# Substitutions at the interface between an antibody Fv and malonate decarboxylase acyl carrier protein

The surface that this antibody Fv covers on malonate decarboxylase acyl carrier protein comprises helical faces, a short piece of strand and several glycine-containing loops. It presents methionine side chains and exposed backbone, bordered by polar and charged residues. All structures and effects on binding described here are computed predictions, and none is measured.

Target sequence: MESFLFTHPATKSIDRPAHVGVVGSGDLEIILEPNDQATVEVSIRTHVTGHKATWEAVIKRFFEQHDIAANVKINDFGATPGMVAMRLAQAVEVSSYD

Starting design: VH: QVQLQESGPGLVKPSETLSLTCTVSGFNIKYYDIHWVRQAPGKGLEWLGVILSQGTKIYNTPFTSRLTISVDTSKNQFSLKLSSVTAADTAVYYCARYSSNALLHWGQGTLVTVSS VL: EIVLTQSPDFQSVTPKEKVTITCRASQSIDHFLHWYQQKPDQSPKLLIKHASQLQSGIPSRFSGSGSGTDFTLTINSLEAEDAATYYCQQETKVPYTFGQGTKLEIK

A model of the two together, with the target as the first chain:
Amino acid sequence: MESFLFTHPATKSIDRPAHVGVVGSGDLEIILEPNDQATVEVSIRTHVTGHKATWEAVIKRFFEQHDIAANVKINDFGATPGMVAMRLAQAVEVSSYD
Amino acid sequence: QVQLQESGPGLVKPSETLSLTCTVSGFNIKYYDIHWVRQAPGKGLEWLGVILSQGTKIYNTPFTSRLTISVDTSKNQFSLKLSSVTAADTAVYYCARYSSNALLHWGQGTLVTVSS
Amino acid sequence: EIVLTQSPDFQSVTPKEKVTITCRASQSIDHFLHWYQQKPDQSPKLLIKHASQLQSGIPSRFSGSGSGTDFTLTINSLEAEDAATYYCQQETKVPYTFGQGTKLEIK
Repeated sequence: MESFLFTHPATKSIDRPAHVGVVGSGDLEIILEPNDQATVEVSIRTHVTGHKATWEAVIKRFFEQHDIAANVKINDFGATPGMVAMRLAQAVEVSSYD
Repeated sequence: QVQLQESGPGLVKPSETLSLTCTVSGFNIKYYDIHWVRQAPGKGLEWLGVILSQGTKIYNTPFTSRLTISVDTSKNQFSLKLSSVTAADTAVYYCARYSSNALLHWGQGTLVTVSS
Repeated sequence: EIVLTQSPDFQSVTPKEKVTITCRASQSIDHFLHWYQQKPDQSPKLLIKHASQLQSGIPSRFSGSGSGTDFTLTINSLEAEDAATYYCQQETKVPYTFGQGTKLEIK
């Protein structure tokens, strides 16, 4: 198990908390919570070791394209970068007032 | 056991809307993502998009204005609509369930021909 | 978009031969590449995930290797039933993309 913390500048708060994903092999769970900071803070726990650079690339790429200020908690059970991006997009959608 | 079955009209006229269904069984549809992939005759596979387990939809960029993917949980059915079709949309259309880090379970596909 | 280029496009093969198919990515995809087999008039079937992990129920004559941009599917002793088209697919970046395919036919 490995843990990482990433941060990225952000200006736009989320409307509500979000909780998406499933606990299962090849997927991940994501929790978004509002924060009072001009950042997105991403904490990751993963059961798959040795992929820190991949996590950094995926997170940076996603939050360069999505301006949200939030605390993001990720519990990863072996998701691919494509799955990570999809679950993050889902989490952002759920966090927006509809 | 996991099963997916596509069904559709077979023939669609140009400029009309192509409508397909994917009927599934053997799993709880609220926990799985369903992808759509197509294959023009004699050509390769093209990823169209996905409906995620809580209803979020993600479309391949060329299709964002024409493609709608949806689900009817009471019928165990996923649907795909593609508007303003041309001959370039003639293909076999597949639905596939993502599991175990890949598109593991595929339907058998349904051919849709776009012709006058 | 990540482009996957397979080689060769087509190969006529003899049973019991070793067959090698390559897939090259336009940018690094780490190991997040899958291989599918598609027989005529059938849907794709997963063979290998994450470059080298053989899917349950797939014969051990199939193997995969590579990481980054260069990947290989190997059939160590071809059988007649292996006549099919083979596709690589990447899962590093959305949209997901497939290689153009490699068709194997029996001589």

Residues are numbered sequentially along each chain, without an antibody numbering scheme. Binder residues are marked heavy or light. Each mutant is made from, and compared with, the best design so far, called the incumbent, which is initially the starting design.

1. For the mutant with glutamine in place of heavy Asp33, predicted affinity falls far below that of the incumbent. The aspartate, in CDR-H1, forms a salt bridge with target Arg87. Glutamine can form hydrogen bonds but has no charge, so loss of the ion pair is a likely cause, although the mutant cannot be placed reliably on the target.

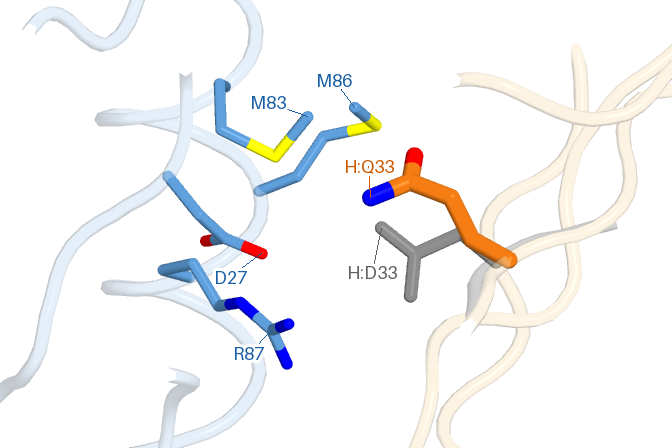
Glutamine in place of heavy Asp33, with the old side chain gray, the new one orange and target Asp27, Met83, Met86 and Arg87 blue. Each close-up shows one of several predicted models, with close polar atoms joined by dashes; the discussion ignores those that don't recur across predictions.

2. With phenylalanine in place of heavy Asp33, the binder is predicted to underperform the incumbent. Again no dependable binding geometry emerges. An aromatic ring cannot reproduce the salt bridge to target Arg87, and the decline with both a polar and a hydrophobic replacement suggests that the carboxylate itself matters. The aspartate stays.

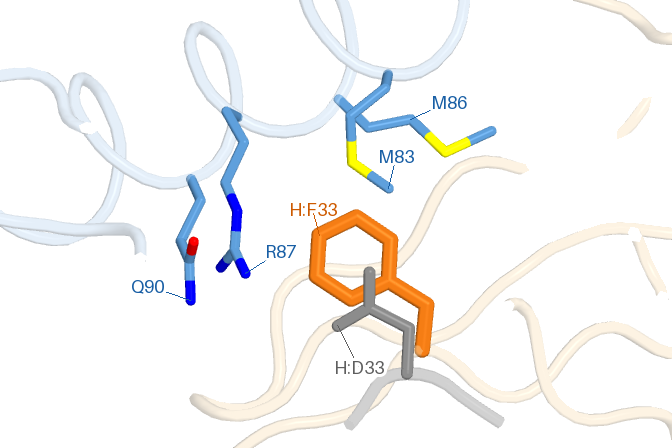
Phenylalanine in place of heavy Asp33, beside target Met83, Met86, Arg87 and Gln90.

3. After threonine is put in place of heavy Ser53 and arginine in place of heavy Gln54, the modelled binder holds the target about as tightly as the incumbent does. The original CDR-H2 residues only graze the target, serine at Arg87 and glutamine at His19, Val20 and Gln90. Threonine makes a backbone hydrogen bond to target Gln90, and arginine bonds to the backbone of target His19. These bonds may merely replace bonds to water, and the pair is not kept.

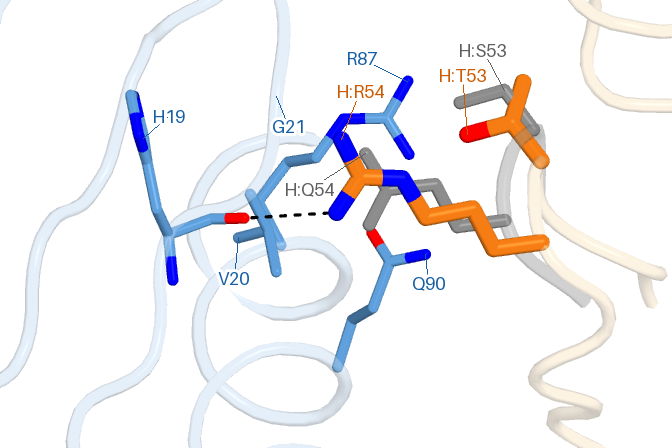
Threonine in place of heavy Ser53 and arginine in place of heavy Gln54, near target His19, Val20, Arg87 and Gln90.

4. Arginine in place of heavy Gln54, taken alone, matches the incumbent in computed standing. It only brushes target Val20, Gly21 and Gln90, and the bond to target His19 does not recur. This position seems too loosely engaged for the added charge to matter, and glutamine remains.

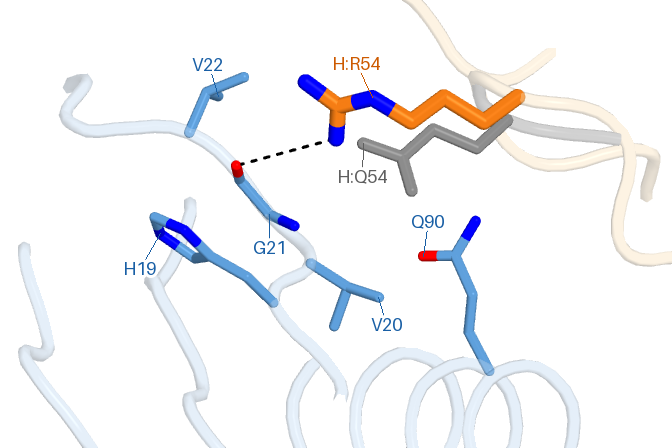
Arginine in place of heavy Gln54, near target His19, Val20, Gly21 and Gln90.

5. Once isoleucine is in place of light His31 and tyrosine in place of light Thr92, the predicted interaction is strengthened. In CDR-L1, isoleucine packs against target His51, which the histidine scarcely reaches. In CDR-L3, tyrosine retains the threonine's contact with target Pro81, extends to target Thr54 and makes a backbone hydrogen bond to target Arg61. Fuller packing plausibly explains the gain, though neither substitution can be credited alone. This mutant becomes the incumbent.

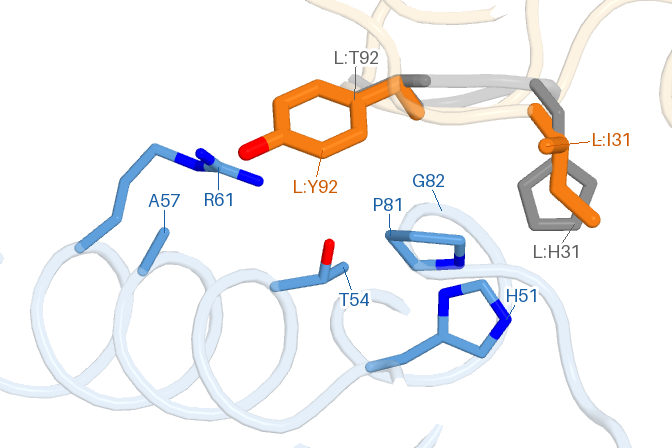
Isoleucine in place of light His31 and tyrosine in place of light Thr92, with target His51, Thr54, Arg61 and Pro81.

6. For the mutant with serine in place of heavy Asn101 and arginine in place of light Asp30, computed affinity falls steeply. In the incumbent, the CDR-H3 asparagine hydrogen-bonds to the backbone of target Gly78, and the CDR-L1 aspartate to target His51 and Thr54. Serine shortens one side chain, while arginine lengthens the other and reverses its charge. Either could disrupt these bonds, but the mutant's placement is too uncertain to tell.

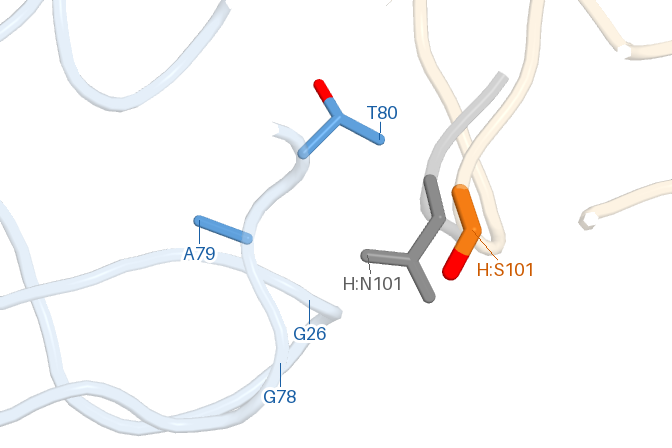
Serine in place of heavy Asn101, superimposed on the earlier design's pose beside target Gly78, Ala79 and Thr80.

7. With phenylalanine in place of light Tyr96, the binder is predicted to outbind the incumbent by a wide margin. This CDR-L3 ring still rests on target Gly82 and Met86 and now also meets Met83. Removing the hydroxyl probably lets it settle against the methionines without burying a polar group. Elsewhere, heavy Tyr32 gains packing on target Gly24, light Glu91 gains a backbone hydrogen bond to target Thr80, and light Tyr92 exchanges its bond to target Arg61 for one between its backbone and that of target Gly82. The substitution is carried forward.

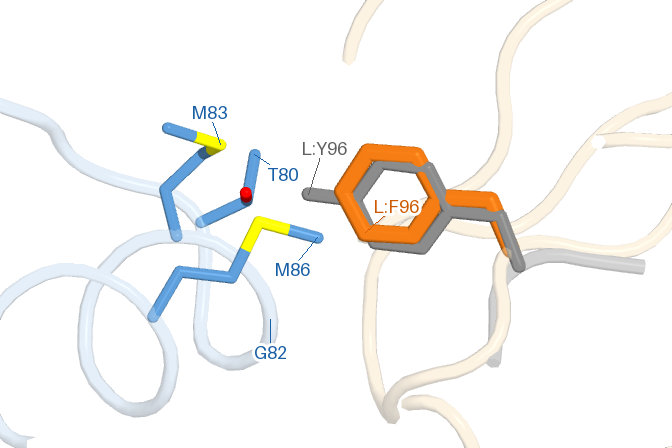
Phenylalanine in place of light Tyr96, with target Thr80, Gly82, Met83 and Met86.

8. After asparagine is put in place of light Asp30, the binder is expected to hold the target more loosely than the incumbent does. The hydrogen bonds to target His51 and Thr54 dwindle to glancing contact. Because the two side chains are nearly the same size, the charged carboxylate appears to be the better acceptor for these partners.

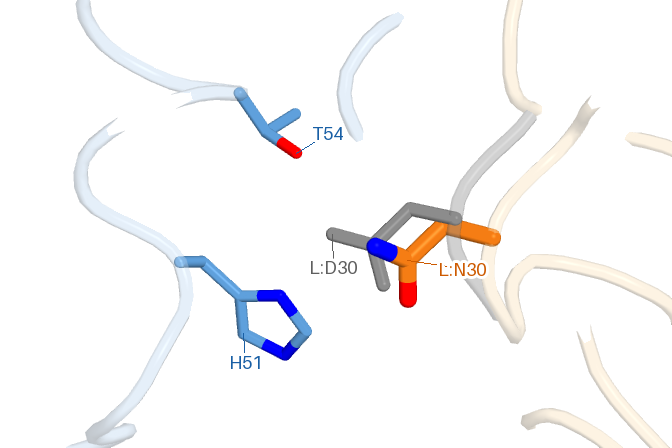
Asparagine in place of light Asp30, beside target His51 and Thr54.

9. The combination of glutamine in place of heavy Asp33 and arginine in place of light Glu91 stands far below the incumbent in predicted binding. No trustworthy pose results. The CDR-L3 glutamate normally packs against and hydrogen-bonds to target Thr80, while its backbone bonds to that of target Gly82. Since the heavy-chain substitution removes the salt bridge and is already very damaging alone in the first mutant, the arginine's share is unknown.

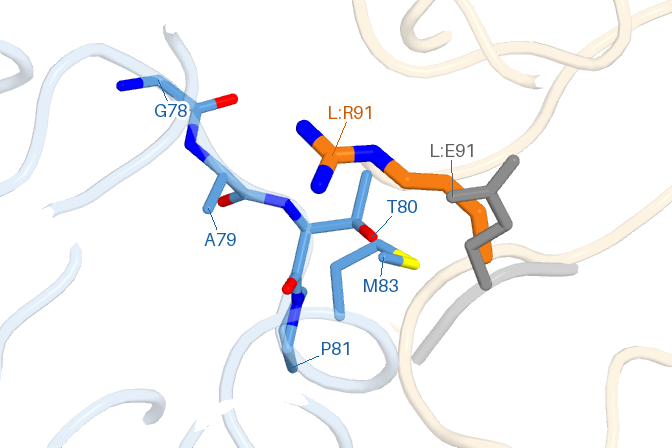
Arginine in place of light Glu91, superimposed on the earlier design's pose near target Thr80, Pro81 and Met83.

10. Once glutamine is in place of light Tyr92, the modelled interaction is undermined. Both residues pack against target Pro81 and make the same backbone bond with target Gly82, so the contacts do not explain the loss. A flat aromatic face may simply cover the proline better than a flexible amide does.

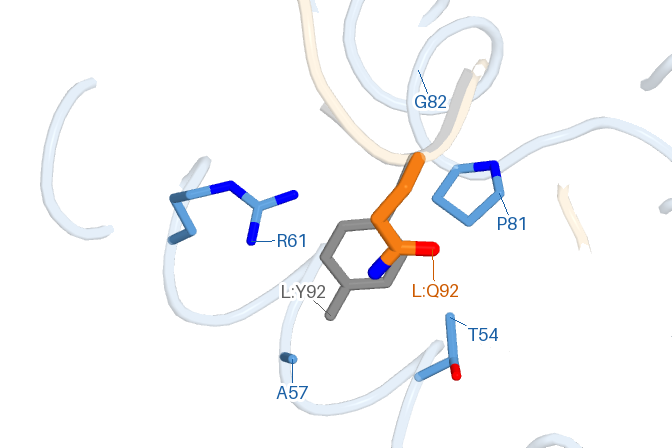
Glutamine in place of light Tyr92, with target Thr54, Arg61, Pro81 and Gly82.

11. For the mutant with arginine in place of heavy Tyr32 and leucine in place of heavy Ile58, predicted affinity falls. The CDR-H1 tyrosine lies against target Gly24, whereas arginine finds no lasting partner. In CDR-H2, leucine preserves the packing on target Met86, which heavy His35 now also touches. Losing a ring over the exposed glycine is a plausible cause, but the altered branching beside the methionine may contribute.

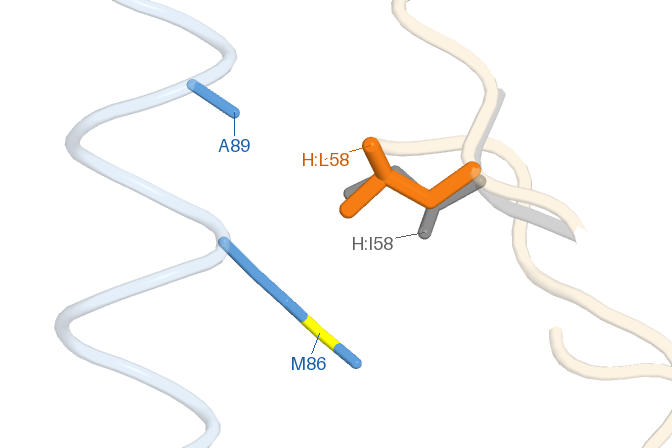
Leucine in place of heavy Ile58, beside target Met86 and Ala89.

12. With serine in place of light Asp30 and lysine in place of light Glu91, the binder is predicted to underperform the incumbent severely. Serine loses the hydrogen bonds to target His51 and Thr54. Lysine keeps the backbone bonds and packs against target Thr80 and Met83, but lacks the glutamate's side-chain bond to that threonine. Light Lys93 also leaves target Arg61. New contacts from heavy Tyr98 to target Asp27 and from heavy Asn101 to target Gly78 apparently cannot offset the removal of both carboxylates.

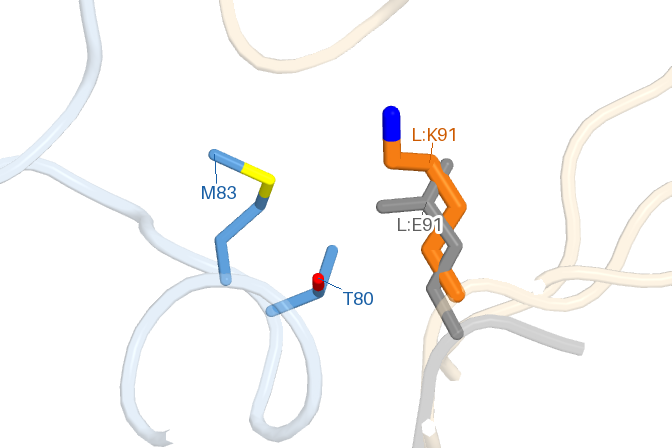
Lysine in place of light Glu91, beside target Thr80 and Met83.

13. After tryptophan is put in place of heavy Tyr98 and histidine in place of light Phe96, the computed hold on the target is far looser than the incumbent's. Tryptophan, in CDR-H3, still meets target Met83, but histidine loses target Gly82 and Met83, retaining only Met86. The contacts gained elsewhere in the seventh mutant disappear, although heavy Asn101 now touches target Gly26. A smaller, more polar ring probably suits this patch poorly, though the tryptophan's bulk could also be responsible.

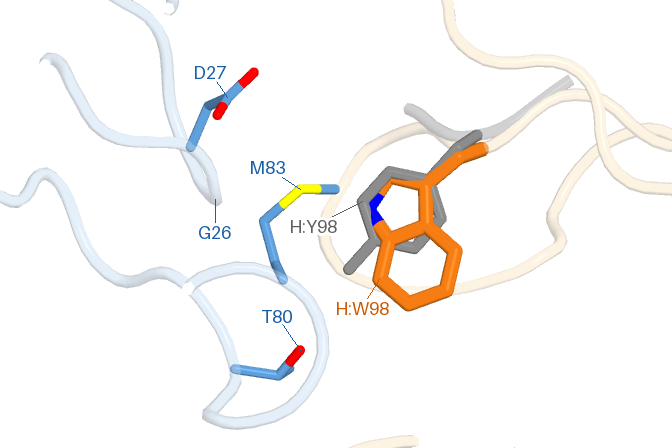
Tryptophan in place of heavy Tyr98, with target Gly26, Asp27, Thr80 and Met83.

14. Serine in place of heavy Tyr98 ranks far beneath the incumbent in predicted binding. The short side chain gives up target Met83 and makes no stable contact instead. Heavy Tyr32 also parts from target Gly24 and heavy Trp47 from target Met86, while heavy Ser53 loses a backbone hydrogen bond to target Gln90. The tyrosine may therefore help seat the whole heavy chain.

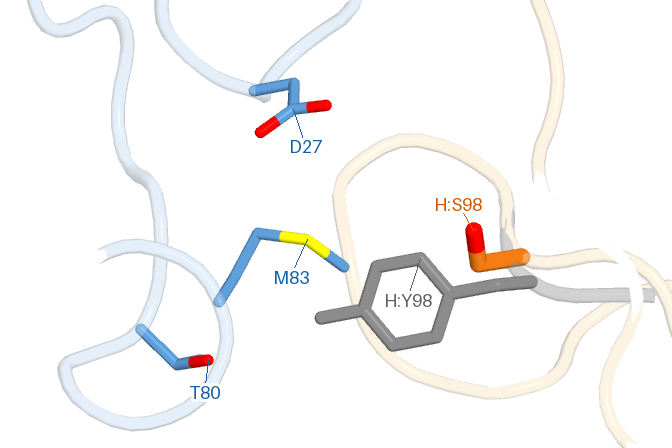
Serine in place of heavy Tyr98, with target Asp27, Thr80 and Met83.

15. Once tyrosine is in place of light Phe32 and phenylalanine in place of light Tyr92, the predicted interaction is preserved at about the incumbent's level. The CDR-L1 ring still covers target Thr80 and Pro81, and the CDR-L3 residue keeps its contacts with target Pro81 and Gly82. The rings seem to matter more than their hydroxyls. The incumbent is unchanged.

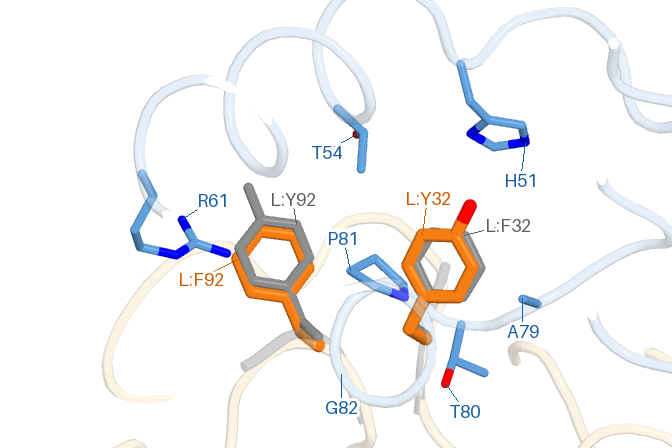
Tyrosine in place of light Phe32 and phenylalanine in place of light Tyr92, around target Thr80, Pro81 and Gly82.

16. For the mutant with lysine in place of heavy Tyr31 and tyrosine in place of light Phe32, predicted affinity rises. In CDR-H1, packing against target Val23 gives way to a hydrogen bond between the backbones of the lysine and target Gly24. The light-chain ring keeps its contacts with target Thr80 and Pro81. This points tentatively to a better fit of the heavy-chain loop, but neither substitution is tested alone. Both pass into the new incumbent.

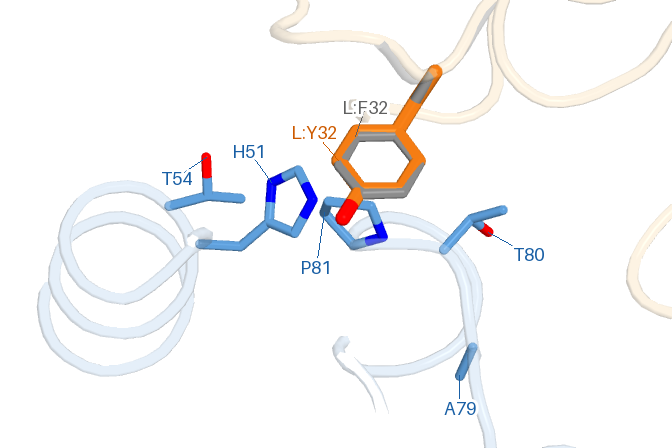
Tyrosine in place of light Phe32, with target Ala79, Thr80 and Pro81.

17. With glycine in place of heavy Ser99 and methionine in place of light Asp30, the binder is expected to underperform the incumbent. Glycine loses a marginal contact with target Ser25 and may loosen CDR-H3. Methionine lies against target Thr54 but cannot replace the aspartate's hydrogen bonds, and light Ile31 loses its packing on target His51. The decline agrees with the other replacements of this aspartate, although the glycine may share in it.

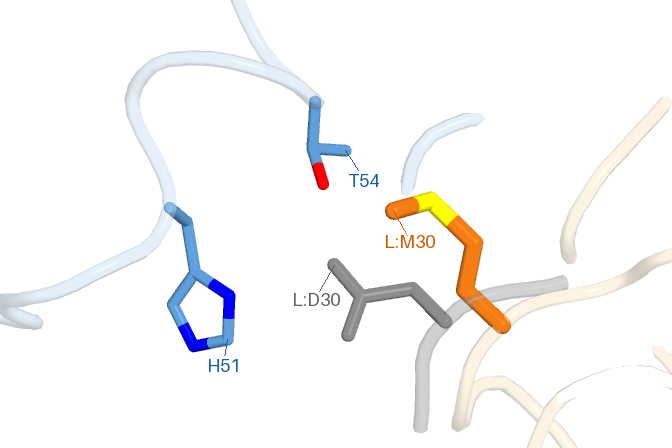
Methionine in place of light Asp30, beside target His51 and Thr54.

The best design overall is the sixteenth mutant, which is predicted to bind far better than the starting design. It differs from the start by heavy Lys31 and light Ile31, Tyr32, Tyr92 and Phe96.

Final design: VH: QVQLQESGPGLVKPSETLSLTCTVSGFNIKKYDIHWVRQAPGKGLEWLGVILSQGTKIYNTPFTSRLTISVDTSKNQFSLKLSSVTAADTAVYYCARYSSNALLHWGQGTLVTVSS VL: EIVLTQSPDFQSVTPKEKVTITCRASQSIDIYLHWYQQKPDQSPKLLIKHASQLQSGIPSRFSGSGSGTDFTLTINSLEAEDAATYYCQQEYKVPFTFGQGTKLEIK

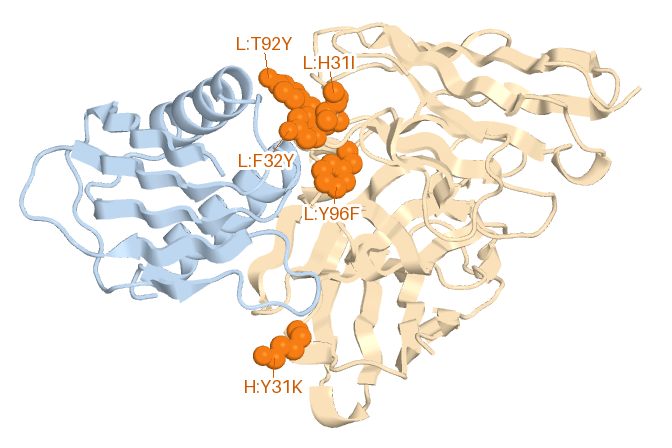
The final complex, with the target pale blue, the binder pale orange and side chains that differ from the start as orange spheres.

The predictions favor a binder that covers the target from Thr80 to Met86 with aromatic and aliphatic side chains. Phenylalanine is preferred at light 96, against target Gly82, Met83 and Met86, and tyrosine at heavy 98, against target Met83. Rings at light 32 and 92 flank target Pro81, apparently with or without hydroxyls. Heavy Trp47, Val50, Leu52 and Ile58 and light Val94 surround target Met86, although none is varied alone.

Around this core, the predictions favor carboxylates with defined partners: heavy Asp33 for target Arg87, light Asp30 for target His51 and Thr54 and, less certainly, light Glu91 for target Thr80. Heavy Lys31 and Tyr32 at target Gly24, and light Ile31 at target His51, are supported only by paired substitutions. Extra hydrogen bonds from heavy 53 and 54 bring no evident benefit. The changes to avoid, on this computed evidence, are neutralizing or reversing the acidic residues, exchanging the packing rings for small or flexible polar side chains, and placing a polar ring at light 96.